# Tuning an antibody against an ArnR1-like protein

The surface this antibody covers is mostly helical, with acidic side chains beside tyrosines and a terminal methionine. It belongs to an ArnR1-like winged helix-turn-helix domain-containing protein from the Asgard group.

Target sequence: MLEKEKVIIDVLDIFVSARRGLAFSDIMFQLNDIYQSRGAMMEKSLLEDIMNDLTMQGHLNKFKVGTVDTWKITEEGEDYFYSM

Starting antibody Fv: VH: EVQLQESGPSLVKPSQTLSLTCSVTGDSVTIHAWSWIRKFPGNKLEYMGYINSFGSTNYHPSLKSRISITRDTSKNQYYLQLNSVTTEDTATYYCAREIYKYWGQGTSVTVSS VL: DIVLTQSPATLSVTPGDSVSLSCRASQSVERLLHWYQQKSHESPRLLIKYANRLESGIPSRFSGSGSGTDFTLSINSVETEDFGMYFCQQFYNRRSTFGGGTKLEIK

Here is the predicted structure of the unmutated complex.
Amino acid sequence: MLEKEKVIIDVLDIFVSARRGLAFSDIMFQLNDIYQSRGAMMEKSLLEDIMNDLTMQGHLNKFKVGTVDTWKITEEGEDYFYSM
Amino acid sequence: EVQLQESGPSLVKPSQTLSLTCSVTGDSVTIHAWSWIRKFPGNKLEYMGYINSFGSTNYHPSLKSRISITRDTSKNQYYLQLNSVTTEDTATYYCAREIYKYWGQGTSVTVSS
Amino acid sequence: DIVLTQSPATLSVTPGDSVSLSCRASQSVERLLHWYQQKSHESPRLLIKYANRLESGIPSRFSGSGSGTDFTLSINSVETEDFGMYFCQQFYNRRSTFGGGTKLEIK
């Protein structure tokens, strides 16, 4: 079972490491890569909830690249990651 | 604007529990990490610990047996309890959002019989 | 615990001088180090975050450099408002500690 807090840490780590815009599929791919090696599956609805929460909290900035929803870490999101 | 304000007693007797409140306005205690820091006479700063957005706590190892940080999300407050105080706990206590960004004004606490 | 050693303990300067304050960590903290100013009877004021990022609203005469174990806060042309205490803080592995501080005082 994936705990929401631990998934949020991994999501933020991916964004802080990348330091660029990432689409939902990019995050999903990287999380599945991590969790498959641990015998777990990342659920799409859980990731959607996490991405929405982080955006509403100001930790991610959501924007469009063409028609594709894209997210990037904010300065507050980086601060949040290092305080978790 | 985010503002933090410490409140509590200015004088506590040795062996008692120090209890402080941080009142937060302009932000929610459910979103960030919220810290307690203290400054001793002689200008030494000590990071005491924090509570994160999920209610999980992290304490400095030297305080781990005596410290408790909690929150009340309905009041938008978080709290410090420090048990079994001695005169060495005399300090100015600060609450802060995320360990470097927003600080309260500080509250001076003297531990004396 | 990661020990941060700040030097010098006291630095006496005339306004207009340029100065550098040192913070050395007992082990690598990467770039996870902040610099603060604290004047008498005031709360700490964040100057530099993540070793070299100037905080919004802080004068550009302040700058930070370093990574790993050796860090420097530089003040180009000290102004009278800059006198006070300066602290570094590390937060590597979420076990934050502060340096002992440097007092910047008027000569």
């Amino acid at each position: 079972m994936l705990e929401k807090e631990k998934v949020i840490i991994d999501v933020l780590d991916i964004f802080v490491s990348a330091r660029r815009g990432l689409a939902f599929s990019d995050i999903m791919f990287q999380l599945n890569d991590i969790y498959q090696s641990r015998g777990a599956m990342m659920e799409k609805s859980l990731l959607e909830d996490i991405m929405n929460d982080l955006t509403m909290q100001g930790h991610l900035n959501k924007f469009k690249v063409g028609t594709v929803d894209t997210w990037k870490i904010t300065e507050e999101g980086e601060d949040y990651f290092y305080s978790m | 604007e985010v503002q933090l304000q410490e409140s509590g007693p200015s004088l506590v007797k040795p062996s008692q529990t120090l209890s402080l409140t941080c009142s937060v306005t302009g932000d929610s205690v459910t979103i960030h990490a919220w810290s307690w820091i203290r400054k001793f006479p002689g200008n030494k700063l000590e990071y005491m610990g924090y509570i994160n957005s999920f209610g999980s706590t992290n304490y400095h190892p030297s305080l781990k047996s005596r410290i408790s940080i909690t929150r009340d999300t309905s009041k938008n407050q978080y709290y410090l309890q420090l048990n079994s105080v001695t005169t060495e706990d005399t300090a100015t206590y600060y609450c802060a959002r995320e360990i470097y960004k927003y600080w309260g004004q500080g509250t001076s606490v003297t531990v004396s019989s | 615990d990661i020990v941060l050693t700040q030097s010098p303990a006291t630095l006496s300067v005339t306004p207009g001088d340029s100065v550098s304050l040192s913070c050395r960590a007992s082990q690598s903290v990467e770039r996870l180090l902040h610099w603060y100013q604290q004047k008498s009877h005031e709360s700490p004021r964040l100057l530099i975050k993540y070793a070299n990022r100037l905080e919004s609203g802080i004068p550009s005469r302040f700058s930070g450099s370093g990574s790993g174990t050796d860090f420097t806060l530089s003040i180009n042309s000290v102004e009278t408002e800059d006198f006070g205490m300066y602290f570094c803080q590390q937060f590597y592995n979420r076990r934050s500690t502060f340096g002992g501080g440097t007092k910047l005082e008027i000569k």

All structures and outcomes here come from computation, not measurement. Numbering is sequential along each chain. Binder residues carry VH or VL, and all others are the target's. Each variant is built on and compared with the working design, the best so far.

## VH Tyr50Val + VL Leu32Ile

True or false: VH Tyr50Val + VL Leu32Ile strengthens binding.

Prediction: True, modelled binding improves.

In CDR-H2, VH Tyr50 hydrogen-bonds to the backbone of target Ser83 and Met84, which valine only grazes. VL Ile32 rests against Tyr82 as leucine does. VH Ala33 gains contact with Tyr80, while VL Arg94 loses Met84. Less bulk may let the binder settle better, though neither mutation is tested alone. Both carry forward.

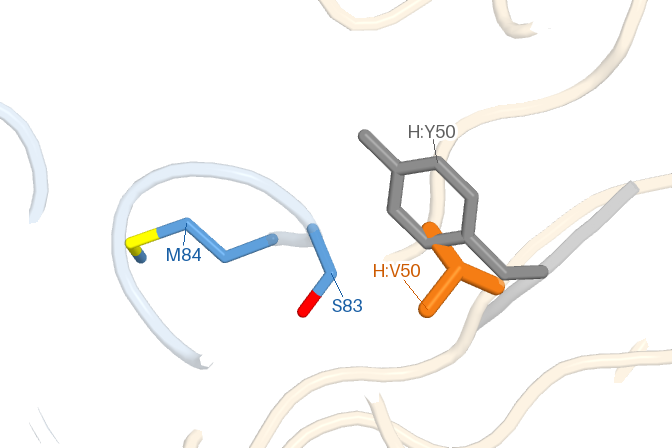
VH Tyr50Val by target Ser83 and Met84, with the old side chain gray, the new one orange and target residues blue. Throughout, dashed lines are the polar contacts of just the one model drawn; the text counts only contacts that most of the models share.

## VH Phe54Leu

Does VH Phe54Leu strengthen the binder's hold?

Prediction: Yes, it is expected to strengthen binding.

VH Phe54, in CDR-H2, leans on target Ile8. Leucine keeps that hydrophobic contact and also meets Glu5, suggesting that a smaller, branched side chain fits this helix better. It joins the working design.

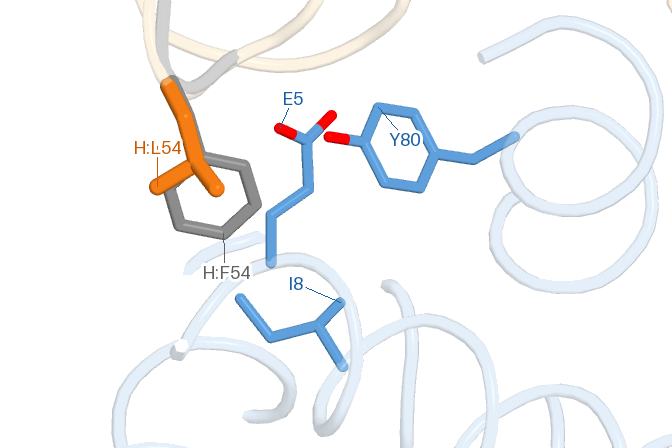
VH Phe54Leu with target Glu5, Ile8 and Tyr80.

## VH Ile99Asn + VL Tyr50Pro

Should we expect VH Ile99Asn + VL Tyr50Pro to leave binding intact, or change it?

Prediction: Change it, much for the worse.

VH Ile99 in CDR-H3 touches target Asp79. VL Tyr50 in CDR-L2 hydrogen-bonds to that aspartate and lies against Glu78 and Tyr82. The variant cannot be placed reliably, so its contacts are unknown and neither mutation can be singled out. Both are dropped.

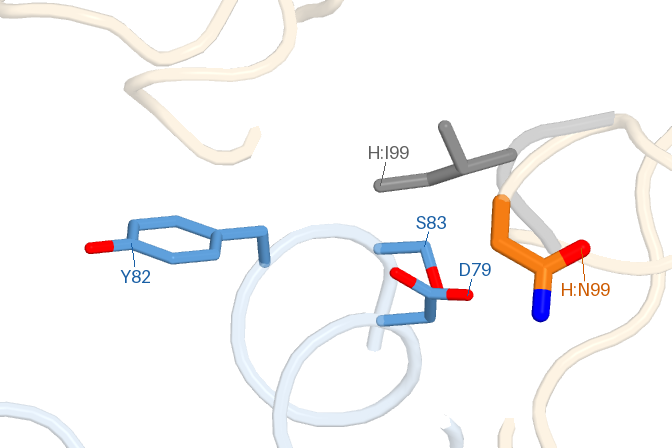
VH Ile99Asn, overlaid on the earlier design's pose, with target Asp79, Tyr82 and Ser83.

## VL Phe91Asn

How does VL Phe91Asn alter recognition of the target?

Prediction: Recognition is essentially unchanged.

In CDR-L3, phenylalanine contacts target Ser83, whereas asparagine sits against Tyr82 and hydrogen-bonds to its backbone. VH His32 also gains a hydrogen bond to His59. The gains and losses appear to cancel, and the working design stays as it is.

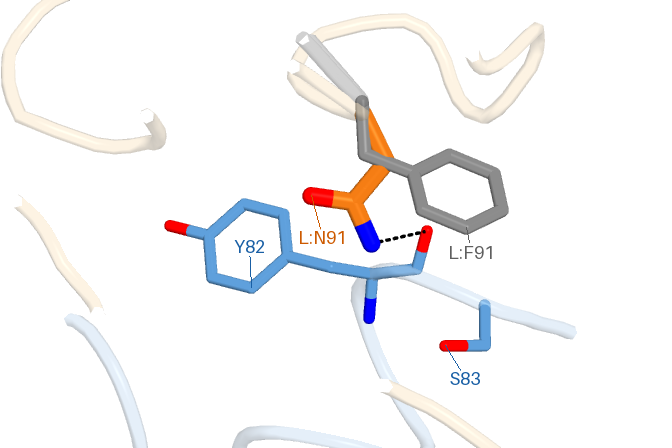
VL Phe91Asn with target Tyr82 and Ser83.

## VH Ser56Tyr

Which label fits VH Ser56Tyr: beneficial, detrimental or neutral?

Prediction: Detrimental.

This CDR-H2 serine hydrogen-bonds to target Glu5. Tyrosine touches the glutamate without that bond, and the salt bridge from VH Arg97 to Glu76 disappears too. A hydroxyl held near the backbone seems better placed for Glu5, and serine stays.

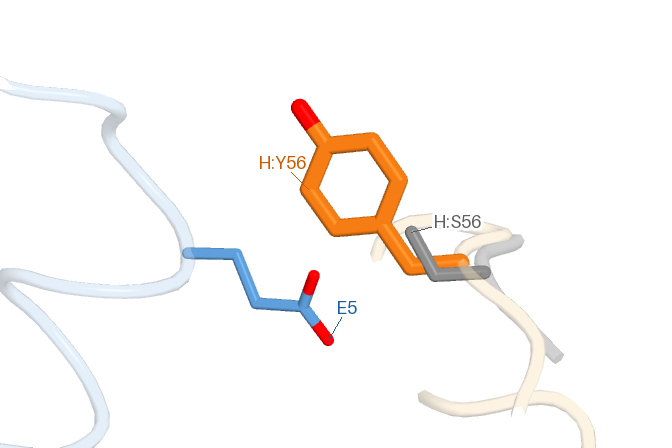
VH Ser56Tyr with target Glu5.

## VH Ser53Phe

True or false: VH Ser53Phe strengthens binding.

Prediction: False; computed binding gets far weaker.

VH Ser53, also in CDR-H2, nestles against target Tyr80, hydrogen-bonding through both backbone and side chain. Phenylalanine reaches target Leu54, Gln57, His59 and Tyr80 but makes neither bond, and VH Asn52 loses Met84. Broader contact apparently cannot replace a close polar fit, and the serine is kept.

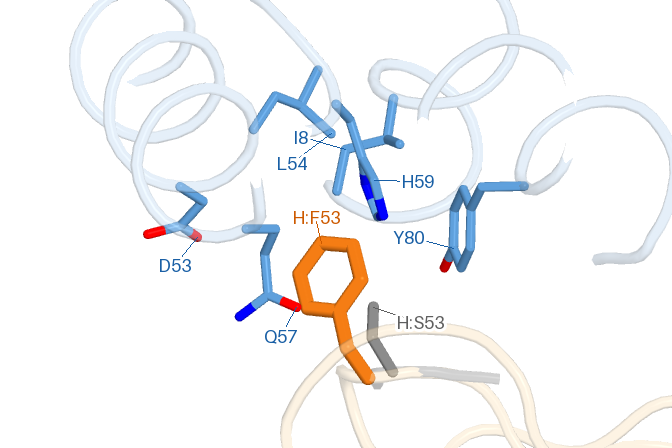
VH Ser53Phe with target Leu54, Gln57, His59 and Tyr80.

## VH Asn52Ile + VH Ser53Trp

Does VH Asn52Ile + VH Ser53Trp tighten the binder's grip?

Prediction: No, modelled binding gets much weaker.

VH Ile52 keeps the asparagine's contacts with target Tyr80 and Met84 but loses its hydrogen bond to Glu5. VH Trp53 spreads across target Ile8, Asp53, Leu54, Gln57 and Tyr80, keeping the backbone bond to Tyr80 but not the side-chain one. VH Leu54 also loses Ile8. The missing polar contacts may explain the drop, and neither mutation is kept.

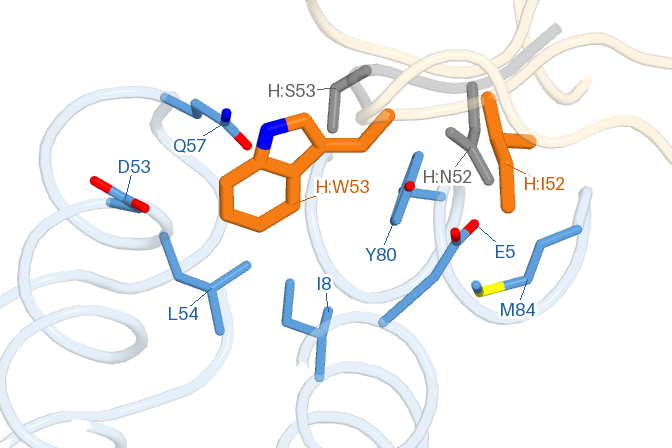
VH Asn52Ile + VH Ser53Trp with target Glu5, Ile8, Gln57, Tyr80 and Met84.

## VH Glu98Asp + VL Phe91Asn

Should we expect VH Glu98Asp + VL Phe91Asn to preserve binding, or change it?

Prediction: Change it, for the better.

In CDR-H3, VH Glu98 contacts target Asp79 and Tyr80 and hydrogen-bonds to the latter's backbone. The shorter aspartate only brushes this stretch, while VL Asn91 again trades Ser83 for Tyr82 and its backbone. New hydrogen bonds link VH Asn58 to the Met84 backbone and the VH Ile99 backbone to Ser83, and VL Arg94 regains Met84.

Since VL Phe91Asn alone is neutral, the gain points to VH Glu98Asp, by itself or through the pairing. Shortening it may let other residues draw closer. Both mutations carry forward.

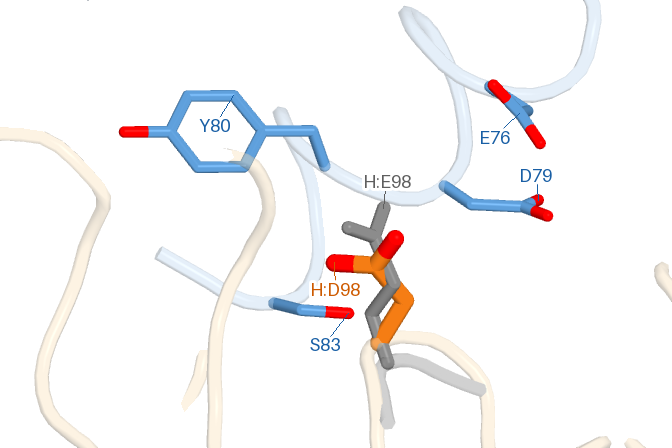
VH Glu98Asp with target Glu76, Asp79, Tyr80 and Ser83.

## VL Ile32Ala + VL Tyr50His

How does VL Ile32Ala + VL Tyr50His affect recognition?

Prediction: Recognition worsens.

In CDR-L1, alanine gives up most of isoleucine's contact with target Tyr82. VL His50 still lies against Glu78 and Tyr82 but lacks tyrosine's hydrogen bond to Asp79. Either loss could outweigh the new packing of VL Lys49 against Glu75, and the pair is dropped.

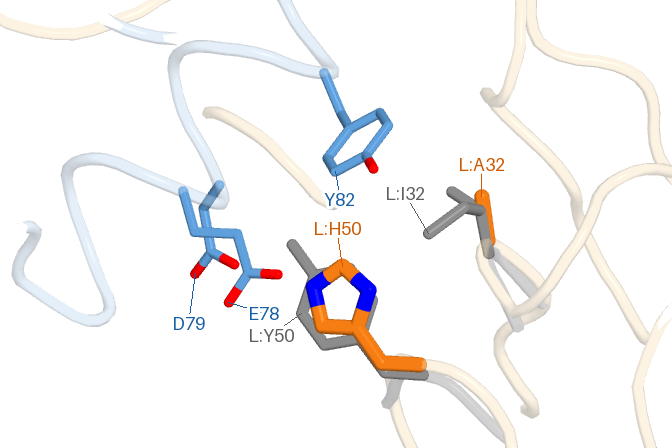
VL Ile32Ala + VL Tyr50His with target Glu78, Asp79 and Tyr82.

## VL Tyr50Asn + VL Arg53Phe

Is VL Tyr50Asn + VL Arg53Phe beneficial, detrimental or neutral?

Prediction: Detrimental.

VL Asn50 loses target Asp79 and Tyr82 and scarcely reaches Glu78. Its CDR-L2 neighbour VL Arg53 sits near the like-charged Arg19 but forms a salt bridge with Glu78, whereas phenylalanine finds no stable partner. Any relief from repulsion seems too small to cover these losses, so the working design stands.

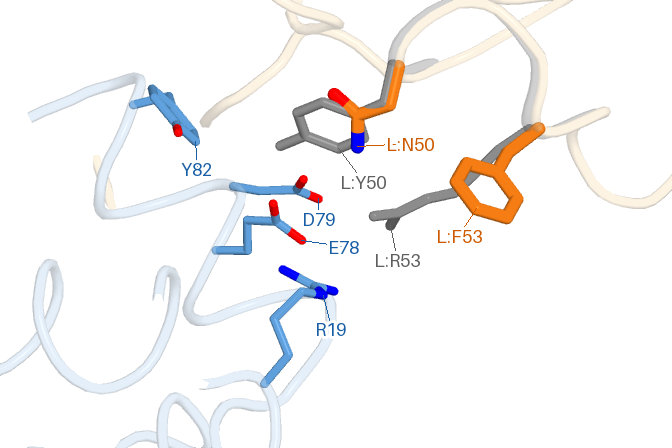
VL Tyr50Asn + VL Arg53Phe with target Arg19, Glu78, Asp79 and Tyr82.

## VH Ser56Gly + VL Arg94Glu

True or false: VH Ser56Gly + VL Arg94Glu strengthens binding.

Prediction: False; expected binding falls sharply.

Glycine removes serine's hydrogen bond to target Glu5. In CDR-L3, VL Arg94 lies along Phe81, Tyr82 and Met84 and hydrogen-bonds to the Phe81 backbone. Glutamate cannot donate that bond and makes no lasting contact. Both losses may contribute, and neither mutation stays.

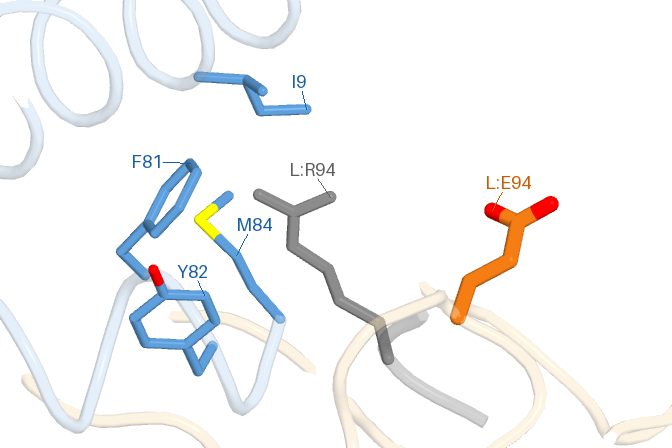
VL Arg94Glu with target Ile9, Phe81, Tyr82 and Met84.

## VH Val50Tyr + VL Asn91Ala

Does VH Val50Tyr + VL Asn91Ala strengthen the binder's hold?

Prediction: No, computed binding is far weaker.

A large ring returns where valine skims target Ser83 and Met84, and alanine removes the amide that bonds to the Tyr82 backbone. No trustworthy pose emerges, so new contacts cannot explain the result. The pair is set aside.

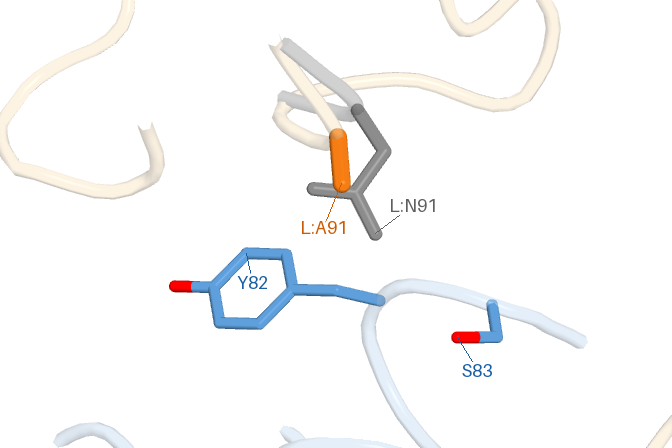
VL Asn91Ala, overlaid on the earlier design's pose, with target Tyr82 and Ser83.

## VL Arg53Tyr + VL Arg94Leu

Should VL Arg53Tyr + VL Arg94Leu leave binding intact, or change it?

Prediction: Change it, greatly for the worse.

The arginines' salt bridge to target Glu78 and hydrogen bond to Phe81 both vanish. The binder takes a different pose, with VL Tyr53 against Asp79 and Ser83 and VL Leu94 against Met56. One or both arginines may help set the orientation, and both remain.

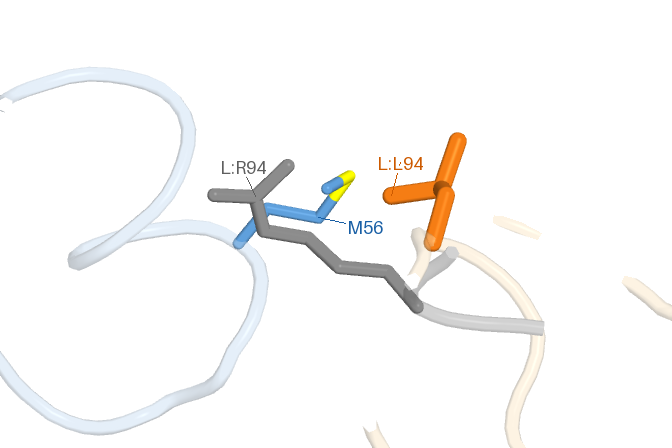
VL Arg94Leu with target Met56, the old binder overlaid on the new pose.

## VH Ser53Asn + VL Arg94Leu

How does VH Ser53Asn + VL Arg94Leu alter recognition?

Prediction: Recognition worsens severely.

The pose shifts again. VH Asn53 bonds to the backbone of target Lys62 instead of holding Tyr80, and VL Leu94 meets Met56 instead of Phe81, Tyr82 and Met84. Both shifted variants share VL Arg94Leu, which makes it a suspect without isolating it. Neither mutation is kept.

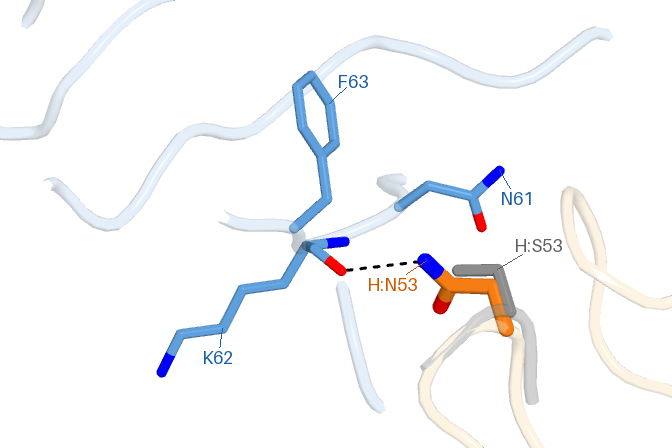
VH Ser53Asn with target Asn61, Lys62 and Phe63, the old binder overlaid on the new pose.

## VH Val50Tyr + VL Arg94Gln

Which label fits VH Val50Tyr + VL Arg94Gln: beneficial, detrimental or neutral?

Prediction: Detrimental.

Tyrosine meets target Met84 more fully than valine, while glutamine keeps Met84 but loses Phe81 and Tyr82. Some packing is gained elsewhere, but VH Asn58 loses its bond to Met84, VH Ala33 its contact with Ser83, and VH Ser53 its packing against Tyr80. Crowding by the ring or loss of the arginine could be responsible. The pair is dropped.

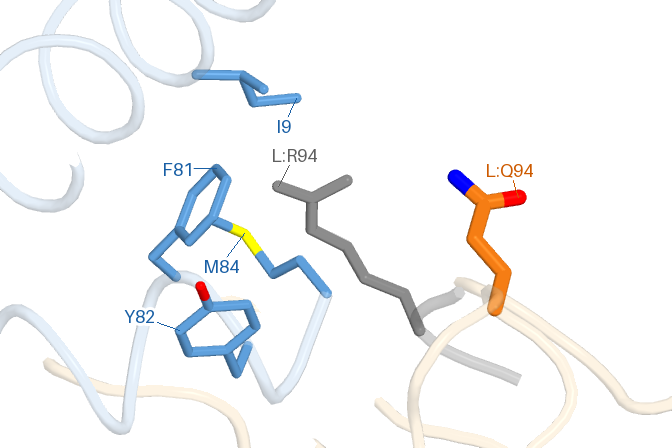
VL Arg94Gln with target Ile9, Phe81, Tyr82 and Met84.

## The final design

The best design carries VH Tyr50Val + VH Phe54Leu + VH Glu98Asp + VL Leu32Ile + VL Phe91Asn. It is predicted to be far better than the start, with a confidently modelled interface.

Final sequences: VH: EVQLQESGPSLVKPSQTLSLTCSVTGDSVTIHAWSWIRKFPGNKLEYMGVINSLGSTNYHPSLKSRISITRDTSKNQYYLQLNSVTTEDTATYYCARDIYKYWGQGTSVTVSS VL: DIVLTQSPATLSVTPGDSVSLSCRASQSVERILHWYQQKSHESPRLLIKYANRLESGIPSRFSGSGSGTDFTLSINSVETEDFGMYFCQQNYNRRSTFGGGTKLEIK

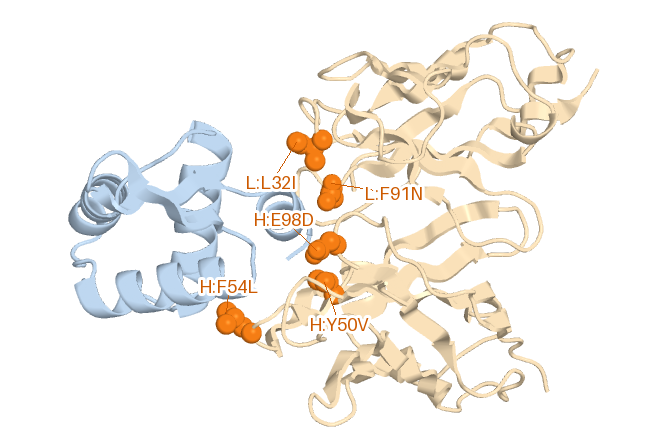
The final complex, with the target pale blue, the binder pale orange and side chains that differ from the start as orange spheres.

## What this target wants

In CDR-H2, the predictions favor compact polar side chains: VH Ser53 for target Tyr80, and VH Asn52 and VH Ser56 for Glu5. Beside them, the aliphatic VH Leu54 covers Ile8.

On the light chain, they favor VL Tyr50, whose ring and hydroxyl suit Glu78, Asp79 and Tyr82, with hydrophobic VL Ile32 and polar VL Asn91 also meeting Tyr82. Long, positive side chains suit Glu78 (VL Arg53) and the Phe81 backbone (VL Arg94). These preferences rest mostly on paired mutations, as does the one for shorter residues at VH Val50 and VH Asp98.

The predictions argue against putting aromatic bulk in place of those CDR-H2 serines, or removing either of those arginines. On this surface, well-placed hydrogen bonds and room to settle appear to matter more than touching extra residues.